The target was a DUF211 domain-containing protein from unclassified Candidatus Bathyarchaeota, possibly a single domain of it.

Target sequence: MTEEYEEGEAVITRVVIDVMKPRELPLIDLASALCLVDGVDEVHIIVSEVDVKTETMKITVAGNSIDCDELYKTLEDYGCALRSTDEVVAVRK

Starting nanobody, numbered sequentially along its chain: QVQLVETGGGLVQPGGSLRLSCTASGFTFSSYSMTWYRQAPGKQRELVAVISSNGNYTNYTDSVRGRFTISRDNTKNMVYLQMNSLKPEDTAVYYCNVPSYNSWGQGTQVTVSS

This is the structural model for those sequences.
């Protein structure tokens, strides 16, 4: 029996990112939009700093085979800036 | 039940303009941000524009910035997309969306062809 070449593919199940959000973008709307990203099951956001124009946040995204490219594109399209990726969990399928 | 109905699509020449409208019902429209997405055949759904619940914040994907304008009228429960300087690559089905409800309408076809 021939094994598929895609067996043991690494997939992302969790990322923790440091993000700046425009002050006027509602936090709840951002959280909901990130949940639309393929592979995302849960979004947890902690606001760490609030400035005149922006809010700095730590976002934990958990799921199964998270589409990280779509995740980062969603942040960018909503006007957010990714400052750093602080934690990544990958598992072998 | 949440309903979103998109209108205003059609066939247009390159360089032309269209104005899309989305009528929303079944939720407190003024409490949520609204988005426009598009999907071309064989491609992933792509966010086009976002407008915050009060209309004071907007953002756009790079390919439409400067050409498209999102707006809303909270008294009529409507969101709009003014599309100017249309290009063949703008050809897609356009959807309005309320991310908090994950609700989609049927979409409206925009075709830009010479």
């Amino acid at each position: 029996m021939t094994e598929e070449y895609e067996e043991g593919e690494a997939v992302i199940t969790r990322v923790v990112i440091d993000v700046m959000k425009p002050r006027e973008l509602p936090l709840i709307d951002l959280a909901s939009a990130l949940c639309l990203v393929d592979g995302v099951d849960e979004v947890h956001i902690i606001v760490s700093e609030v400035d005149v124009k922006t809010e700095t946040m730590k976002i934990t995204v958990a799921g199964n085979s998270i589409d990280c490219d779509e995740l980062y594109k969603t942040l960018e399209d909503y006007g957010c800036a990714l400052r750093s990726t602080d934690e990544v969990v990958a598992v072998r399928k | 039940q949440v309903q979103l109905v998109e209108t205003g699509g059609g066939l247009v020449q390159p360089g032309g303009s269209l104005r899309l409208s989305c009528t929303a019902s079944g939720f407190t429209f003024s409490s949520y941000s609204m988005t426009w997405y598009r999907q071309a055949p064989g491609k992933q759904r792509e966010l086009v524009a976002v407008i915050s619940s009060n209309g004071n914040y907007t953002n756009y994907t790079d390919s439409v910035r400067g050409r498209f304008t999102i707006s809303r009228d909270n008294t009529k429960n409507m969101v709009y997309l003014q599309m100017n300087s249309l290009k063949p690559e703008d050809t897609a089905v356009y959807y309005c969306n309320v991310p908090s409800y994950n609700s989609w309408g049927q979409g409206t076809q925009v075709t830009v062809s010479s």

All structures and binding effects described here were computed, and none was measured.

The first round tested Ser100Ala in the binder's CDR3, and the predicted verdict was a loss. The serine had only grazed Ser32 on a target helix, yet without its hydroxyl the binder could not be placed reliably. So faint a contact did not explain the result.

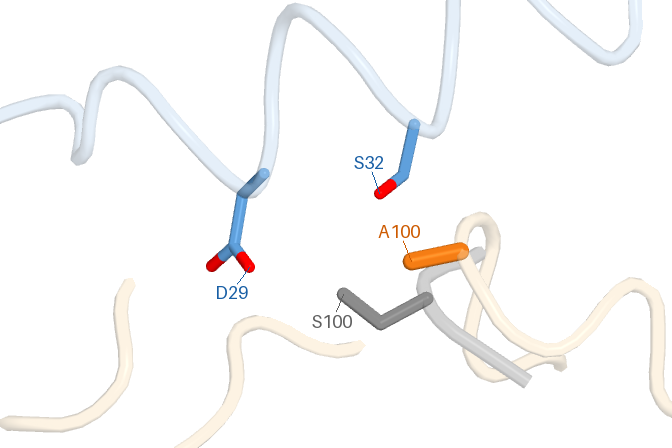
Ser100Ala is laid onto the earlier pose near target Asp29 and Ser32, with the old side chain gray, the new one orange and target residues blue. The close-ups each come from a single predicted structure, whose polar contacts are dashed; a bond that most other predictions lack is treated as absent in the text.

With Tyr57Val in CDR2, predicted affinity was far lower than for the best design so far. The tyrosine had rested against target Pro22, Glu24, Leu25 and Tyr78 and formed hydrogen bonds to the backbone of Tyr78 and Gly79. The valine variant had no dependable pose, probably because a short, branched side chain could neither cover that surface nor supply a polar group.

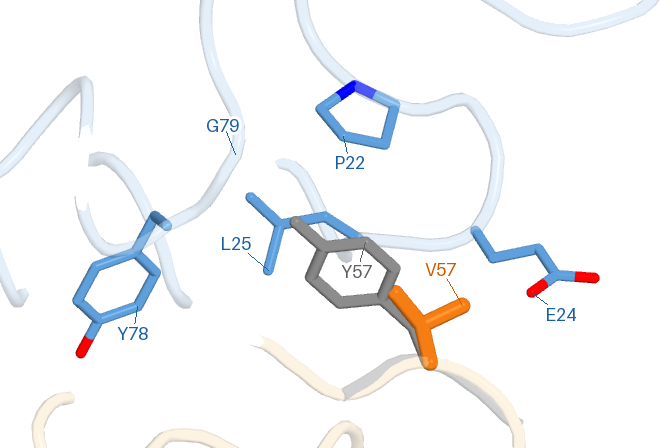
Tyr57Val is laid onto the earlier pose among target Pro22, Glu24, Leu25, Tyr78 and Gly79.

Next came Asn56Asp, also in CDR2, which was expected to worsen binding greatly. The asparagine had sat at the edge of contact with Glu24 in a target loop, and the variant's placement was uncertain. Aspartate has nearly the same shape but carries a negative charge, so repulsion from the glutamate was a plausible cause.

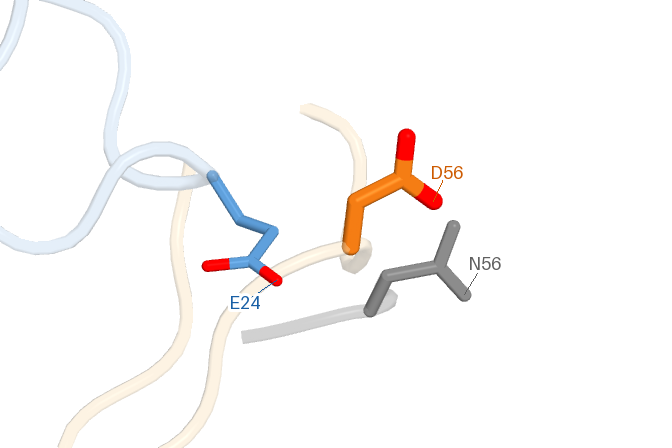
Asn56Asp is shown beside target Glu24.

When Tyr57Leu was assessed, the binder was predicted to fall far short of the best design so far. No convincing complex emerged. Leucine offers more nonpolar bulk than valine, but it lacks the flat ring that had lain against target Pro22 through Leu25, and its side chain cannot form hydrogen bonds. Hydrophobicity alone was apparently insufficient.

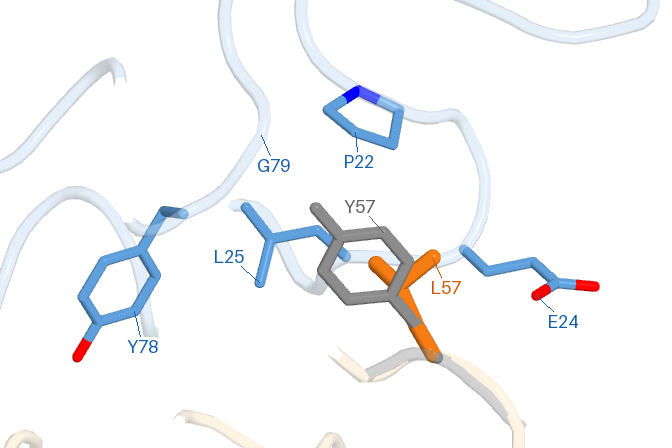
Tyr57Leu is laid onto the earlier pose near target Pro22, Leu25 and Tyr78.

The Asn59Gly variant's modelled affinity sank far below that of the best design so far. This CDR2 asparagine had made a hydrogen bond to the backbone of Asp77, on a target helix. With glycine, the binding mode was unresolved. Removing the amide and adding flexibility to the binder's backbone could both have contributed.

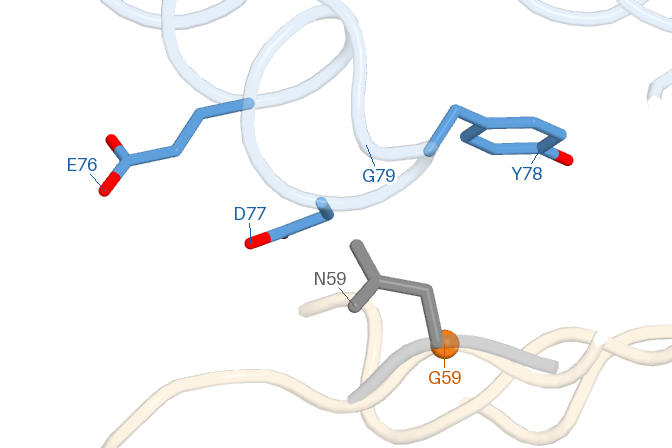
Asn59Gly is laid onto the earlier pose near target Glu76, Asp77, Tyr78 and Gly79.

The following round took up Tyr57Met, and the computed verdict was a heavy loss. Methionine is long and adaptable, but it yielded no trustworthy pose to replace the tyrosine's packing and hydrogen bonds around target Leu25 and Tyr78. Reach without a rigid ring and a polar tip seemed a poor fit for this patch.

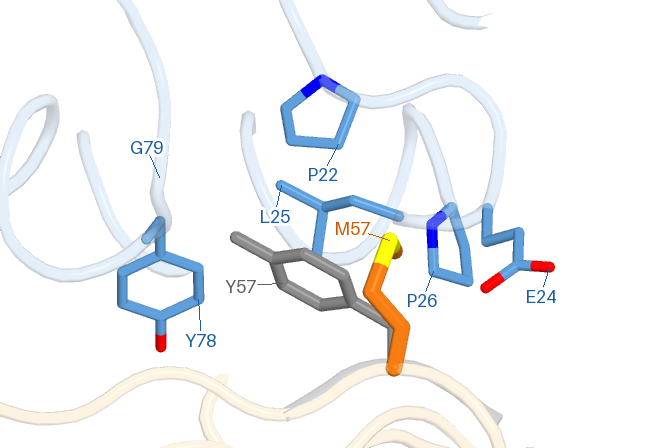
Tyr57Met is laid onto the earlier pose near target Pro22, Leu25, Pro26 and Tyr78.

For Ser52Pro, Tyr57Pro and Asn102Leu together, predicted affinity was far lower. In CDR2, Ser52 had leaned on target Pro26 and Tyr57 had spanned the neighboring patch, while Asn102 in CDR3 had lain against target Leu36. The variant could not be positioned with confidence. Losing the tyrosine might have been enough, and two prolines could have strained the loop, but the three effects could not be separated.

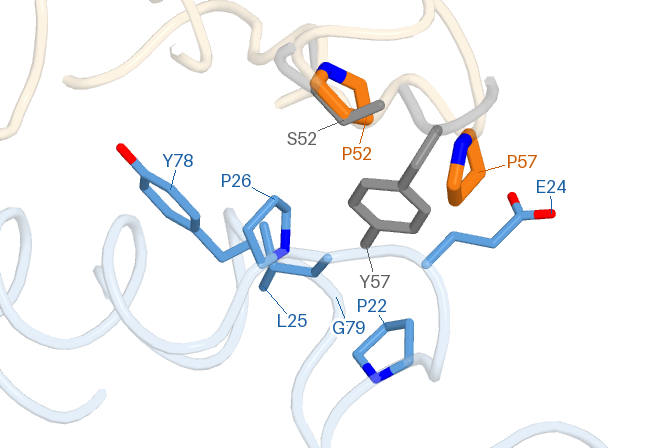
Tyr57Pro and Ser52Pro are laid onto the earlier pose near target Glu24, Leu25, Pro26 and Tyr78.

Then came Tyr101Lys in CDR3, which was expected to improve binding and was carried forward. Neither side chain kept a steady contact with the target. Elsewhere, binder Ser33 came to rest against target Tyr78, and binder Tyr57 lost its hydrogen bond to target Gly79. A positive charge might have suited this acidic target at a distance, but no direct interaction accounted for the gain.

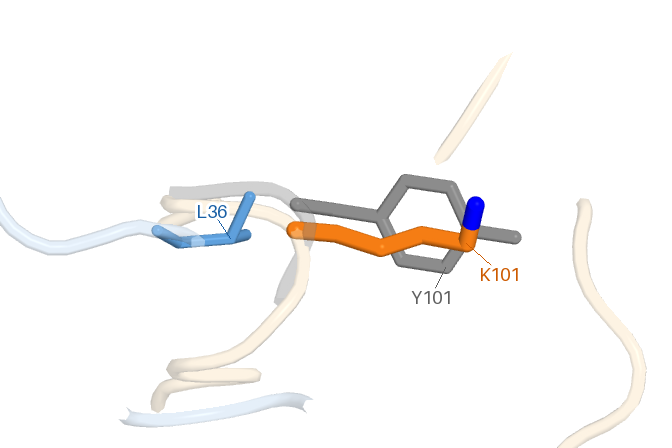
Tyr101Lys is shown near target Leu36, with the old binder laid onto the new pose.

Assessed next, Ser33Thr in CDR1 was predicted to underperform the best design so far. Threonine kept the serine's hydrogen bond to target Asp29 but pressed against that residue instead of Tyr78, and the binder shifted. Binder Thr35 and Leu47 now met target Tyr78, and binder Asn59 bonded to the backbone of target Glu76. Against this, the hydrogen bonds from binder Tyr37 to target Asp77 and from the binder's Ser53 backbone to target Asp29 disappeared, as did the contact of binder Ser52 with target Pro26. The extra methyl group seemed to force an unfavorable trade.

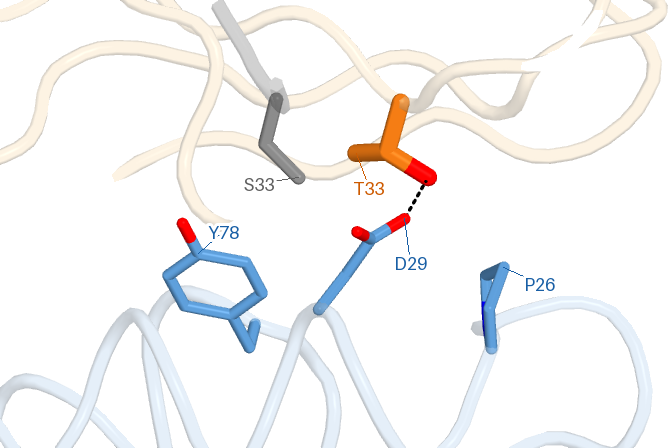
Ser33Thr is shown with target Pro26, Asp29 and Tyr78.

The Pro99Ile variant's computed affinity dropped far below that of the best design so far. The CDR3 proline had only brushed target Leu36 and Tyr78, and isoleucine left the complex poorly defined. Its larger side chain may have been hard to accommodate, although the contacts did not establish a cause.

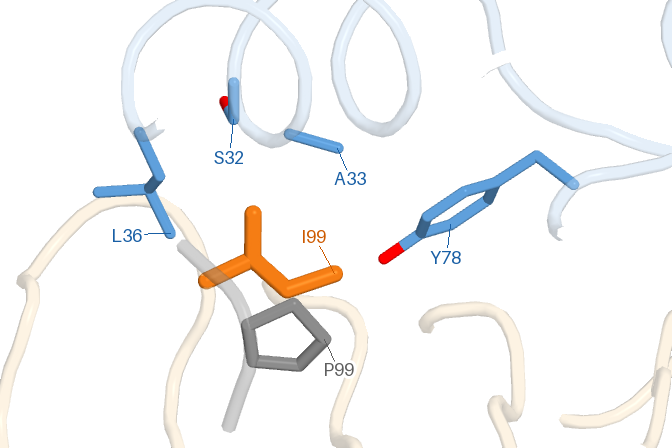
Pro99Ile is shown with target Ser32, Ala33, Leu36 and Tyr78.

For Ser30Glu in CDR1, the predicted verdict was a gain, and the glutamate joined Lys101 in the best design so far. Neither the old nor the new residue touched the target consistently, so the contacts offered no explanation. The added negative charge also cautioned against reading the earlier lysine result as a simple preference for a more positive binder.

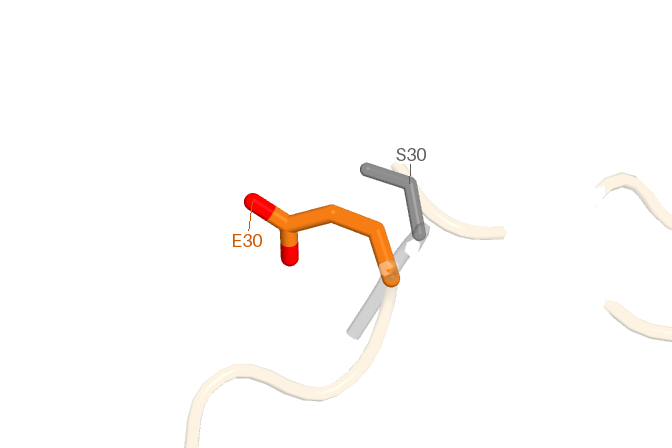
Ser30Glu is shown with no target residue close enough to be drawn.

With Ser31Asp, Ser33Thr and Ser52Ile combined, modelled affinity was lower. Binder position 31 made no lasting contact before or after. Ser33, which by then both touched and hydrogen-bonded to target Tyr78, gave way to a threonine that did both with target Asp29. At binder position 52, contact moved from target Pro26 to Glu24 and Leu25.

The pose shifted, letting framework Gln44 bond to target Asp67 and Glu70 and framework Leu47 reach target Tyr78. However, binder Ser53 lost its hydrogen bonds to target Asp29, and binder Tyr57 slipped off target Leu25. Threonine was a reasonable suspect given its earlier showing alone, but this round isolated none of the changes.

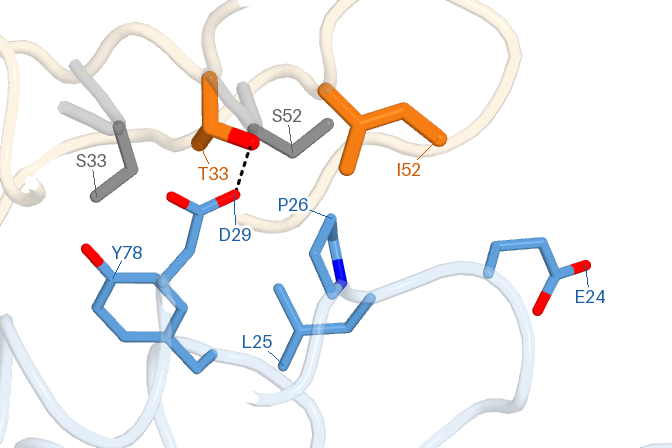
Ser52Ile and Ser33Thr are shown with target Glu24, Leu25, Pro26, Asp29 and Tyr78.

Another round considered Tyr57His, which was expected to weaken binding sharply. The tyrosine had still covered target Pro22, Glu24, Leu25 and Tyr78 and bonded to the Tyr78 backbone. Histidine is aromatic and can form hydrogen bonds, yet it gave no reliable pose. Together with the aliphatic replacements, this suggested that the site needed tyrosine's particular combination of length, ring surface and hydroxyl.

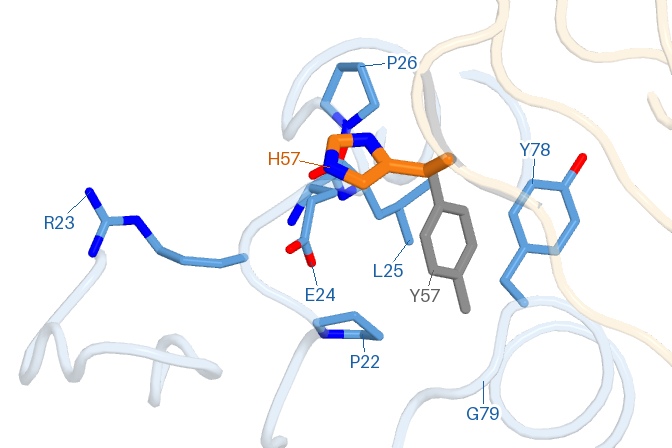
Tyr57His is laid onto the earlier pose near target Pro22, Glu24, Leu25 and Tyr78.

On assessment of Tyr32Phe in CDR1, the binder was predicted to trail the best design so far. The tyrosine's marginal contact with target Leu36 vanished, and binder Pro99 no longer lay against target Ala33. The hydroxyl may have helped hold the neighboring loops against that helix, although it had made no evident hydrogen bond to the target.

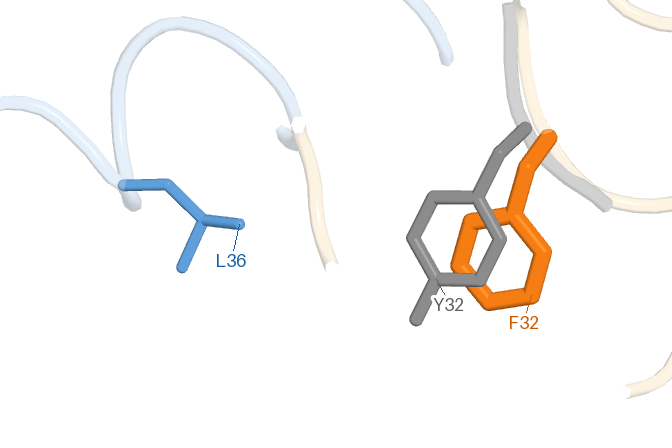
Tyr32Phe is shown near target Leu36.

The variant combining Thr35Ala, Ser52Ile and Pro99Val rose above the best design so far in predicted affinity, and all three changes were kept. Ala35 in CDR1, like the threonine before it, only skimmed target Tyr78. Ile52 lay against target Glu24 instead of Pro26, and Val99 against target Asp29 instead of Ala33.

The binder settled differently. Its Ser33 left target Tyr78 to bond with Asp29, while its Ser53 backbone released that aspartate. Framework Tyr37 and Gln44 gained hydrogen bonds to target Tyr78 and Asp38, respectively. The smaller alanine may have made room for this arrangement, but no single change could be credited. Valine's presence did show that proline was not indispensable at position 99.

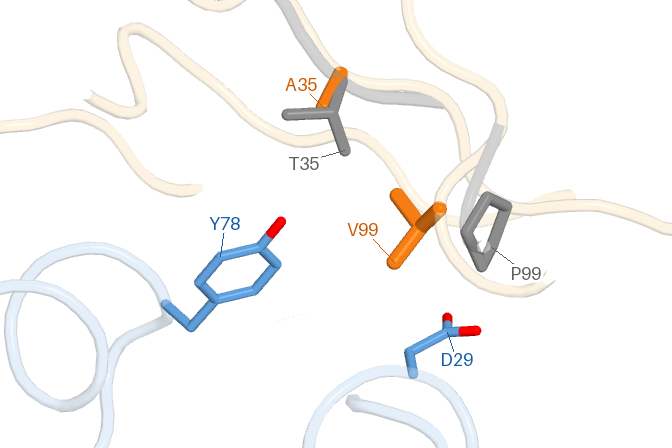
Pro99Val and Thr35Ala are shown with target Asp29 and Tyr78, the old binder laid onto the new pose.

For Ala35Phe, the computed verdict was a large loss. The new ring made fuller contact with target Tyr78 than alanine had, but the pose moved. Although binder Ile52 gained contact with target Pro26, framework Tyr37 lost its hydrogen bond to target Tyr78, and framework Gln44 lost those to target Asp38 and Asp67. The bulky ring probably improved local packing at the expense of the wider fit.

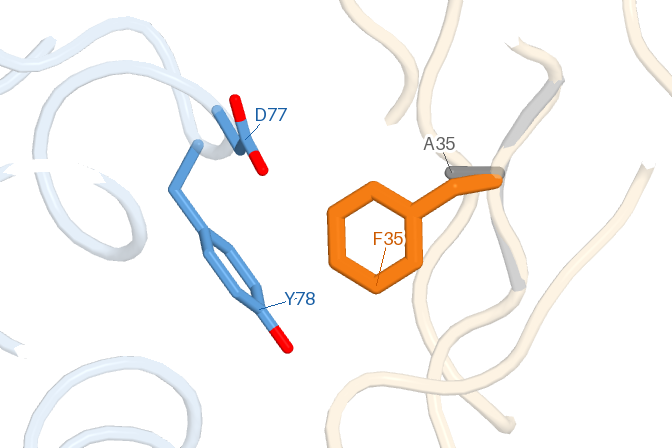
Ala35Phe is shown with target Asp77 and Tyr78, the old binder laid onto the new pose.

The best design overall carried Ser30Glu, Thr35Ala, Ser52Ile, Pro99Val and Tyr101Lys. It was predicted to bind far better than the starting nanobody, with a confidently modelled interface.

Final sequence: QVQLVETGGGLVQPGGSLRLSCTASGFTFESYSMAWYRQAPGKQRELVAVIISNGNYTNYTDSVRGRFTISRDNTKNMVYLQMNSLKPEDTAVYYCNVVSKNSWGQGTQVTVSS

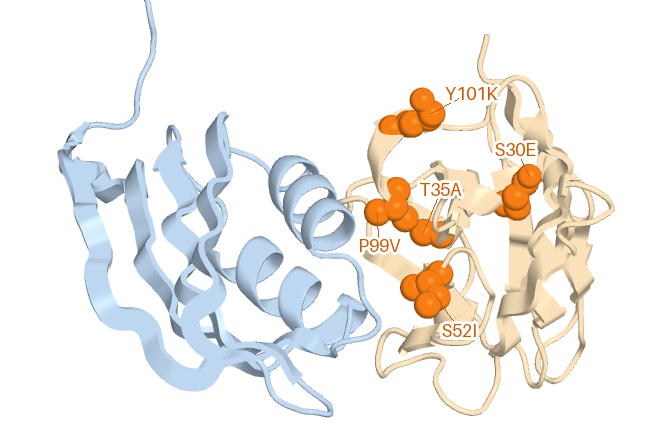
The whole final complex is shown with the target pale blue, the binder pale orange and the side chains that differ from the start as orange spheres.

The predictions favored a binder organized around target Tyr78 and the nearby stretch from Pro22 to Leu25. The clearest preference was for tyrosine at binder position 57, covering that stretch and bonding to the Tyr78 backbone. They also favored an amide at 59 for the backbone of target Glu76 and Asp77, a small hydroxyl at 33 for target Asp29, and a small side chain at 35. Ile52 and Val99 supplied branched nonpolar contacts with target Glu24 and Asp29, though they were supported only in combination with Ala35. Glu30 and Lys101 were favored without any steady contact.

Much of the modelled interface lay outside the loops that were varied. Binder Leu47 and CDR2 Val50 provided nonpolar surface for target Tyr78, Tyr37 bonded to it, and Trp104 rested on target Leu36. Binder Gln44 bonded to target Asp38, Asp67 and Glu70, Thr61 bonded to target Lys73 and Asp77, and Glu46 formed a salt bridge with that lysine. Binder Asp62 remained close to the like charge of target Glu76, and none of these positions was tested.

The predictions disfavored every replacement tried for binder Tyr57, a negative charge at 56 beside target Glu24, glycine at 59, and removal of the hydroxyl at 32 or 100. They also weighed against extra bulk in the form of threonine at 33, phenylalanine at 35 or isoleucine at 99.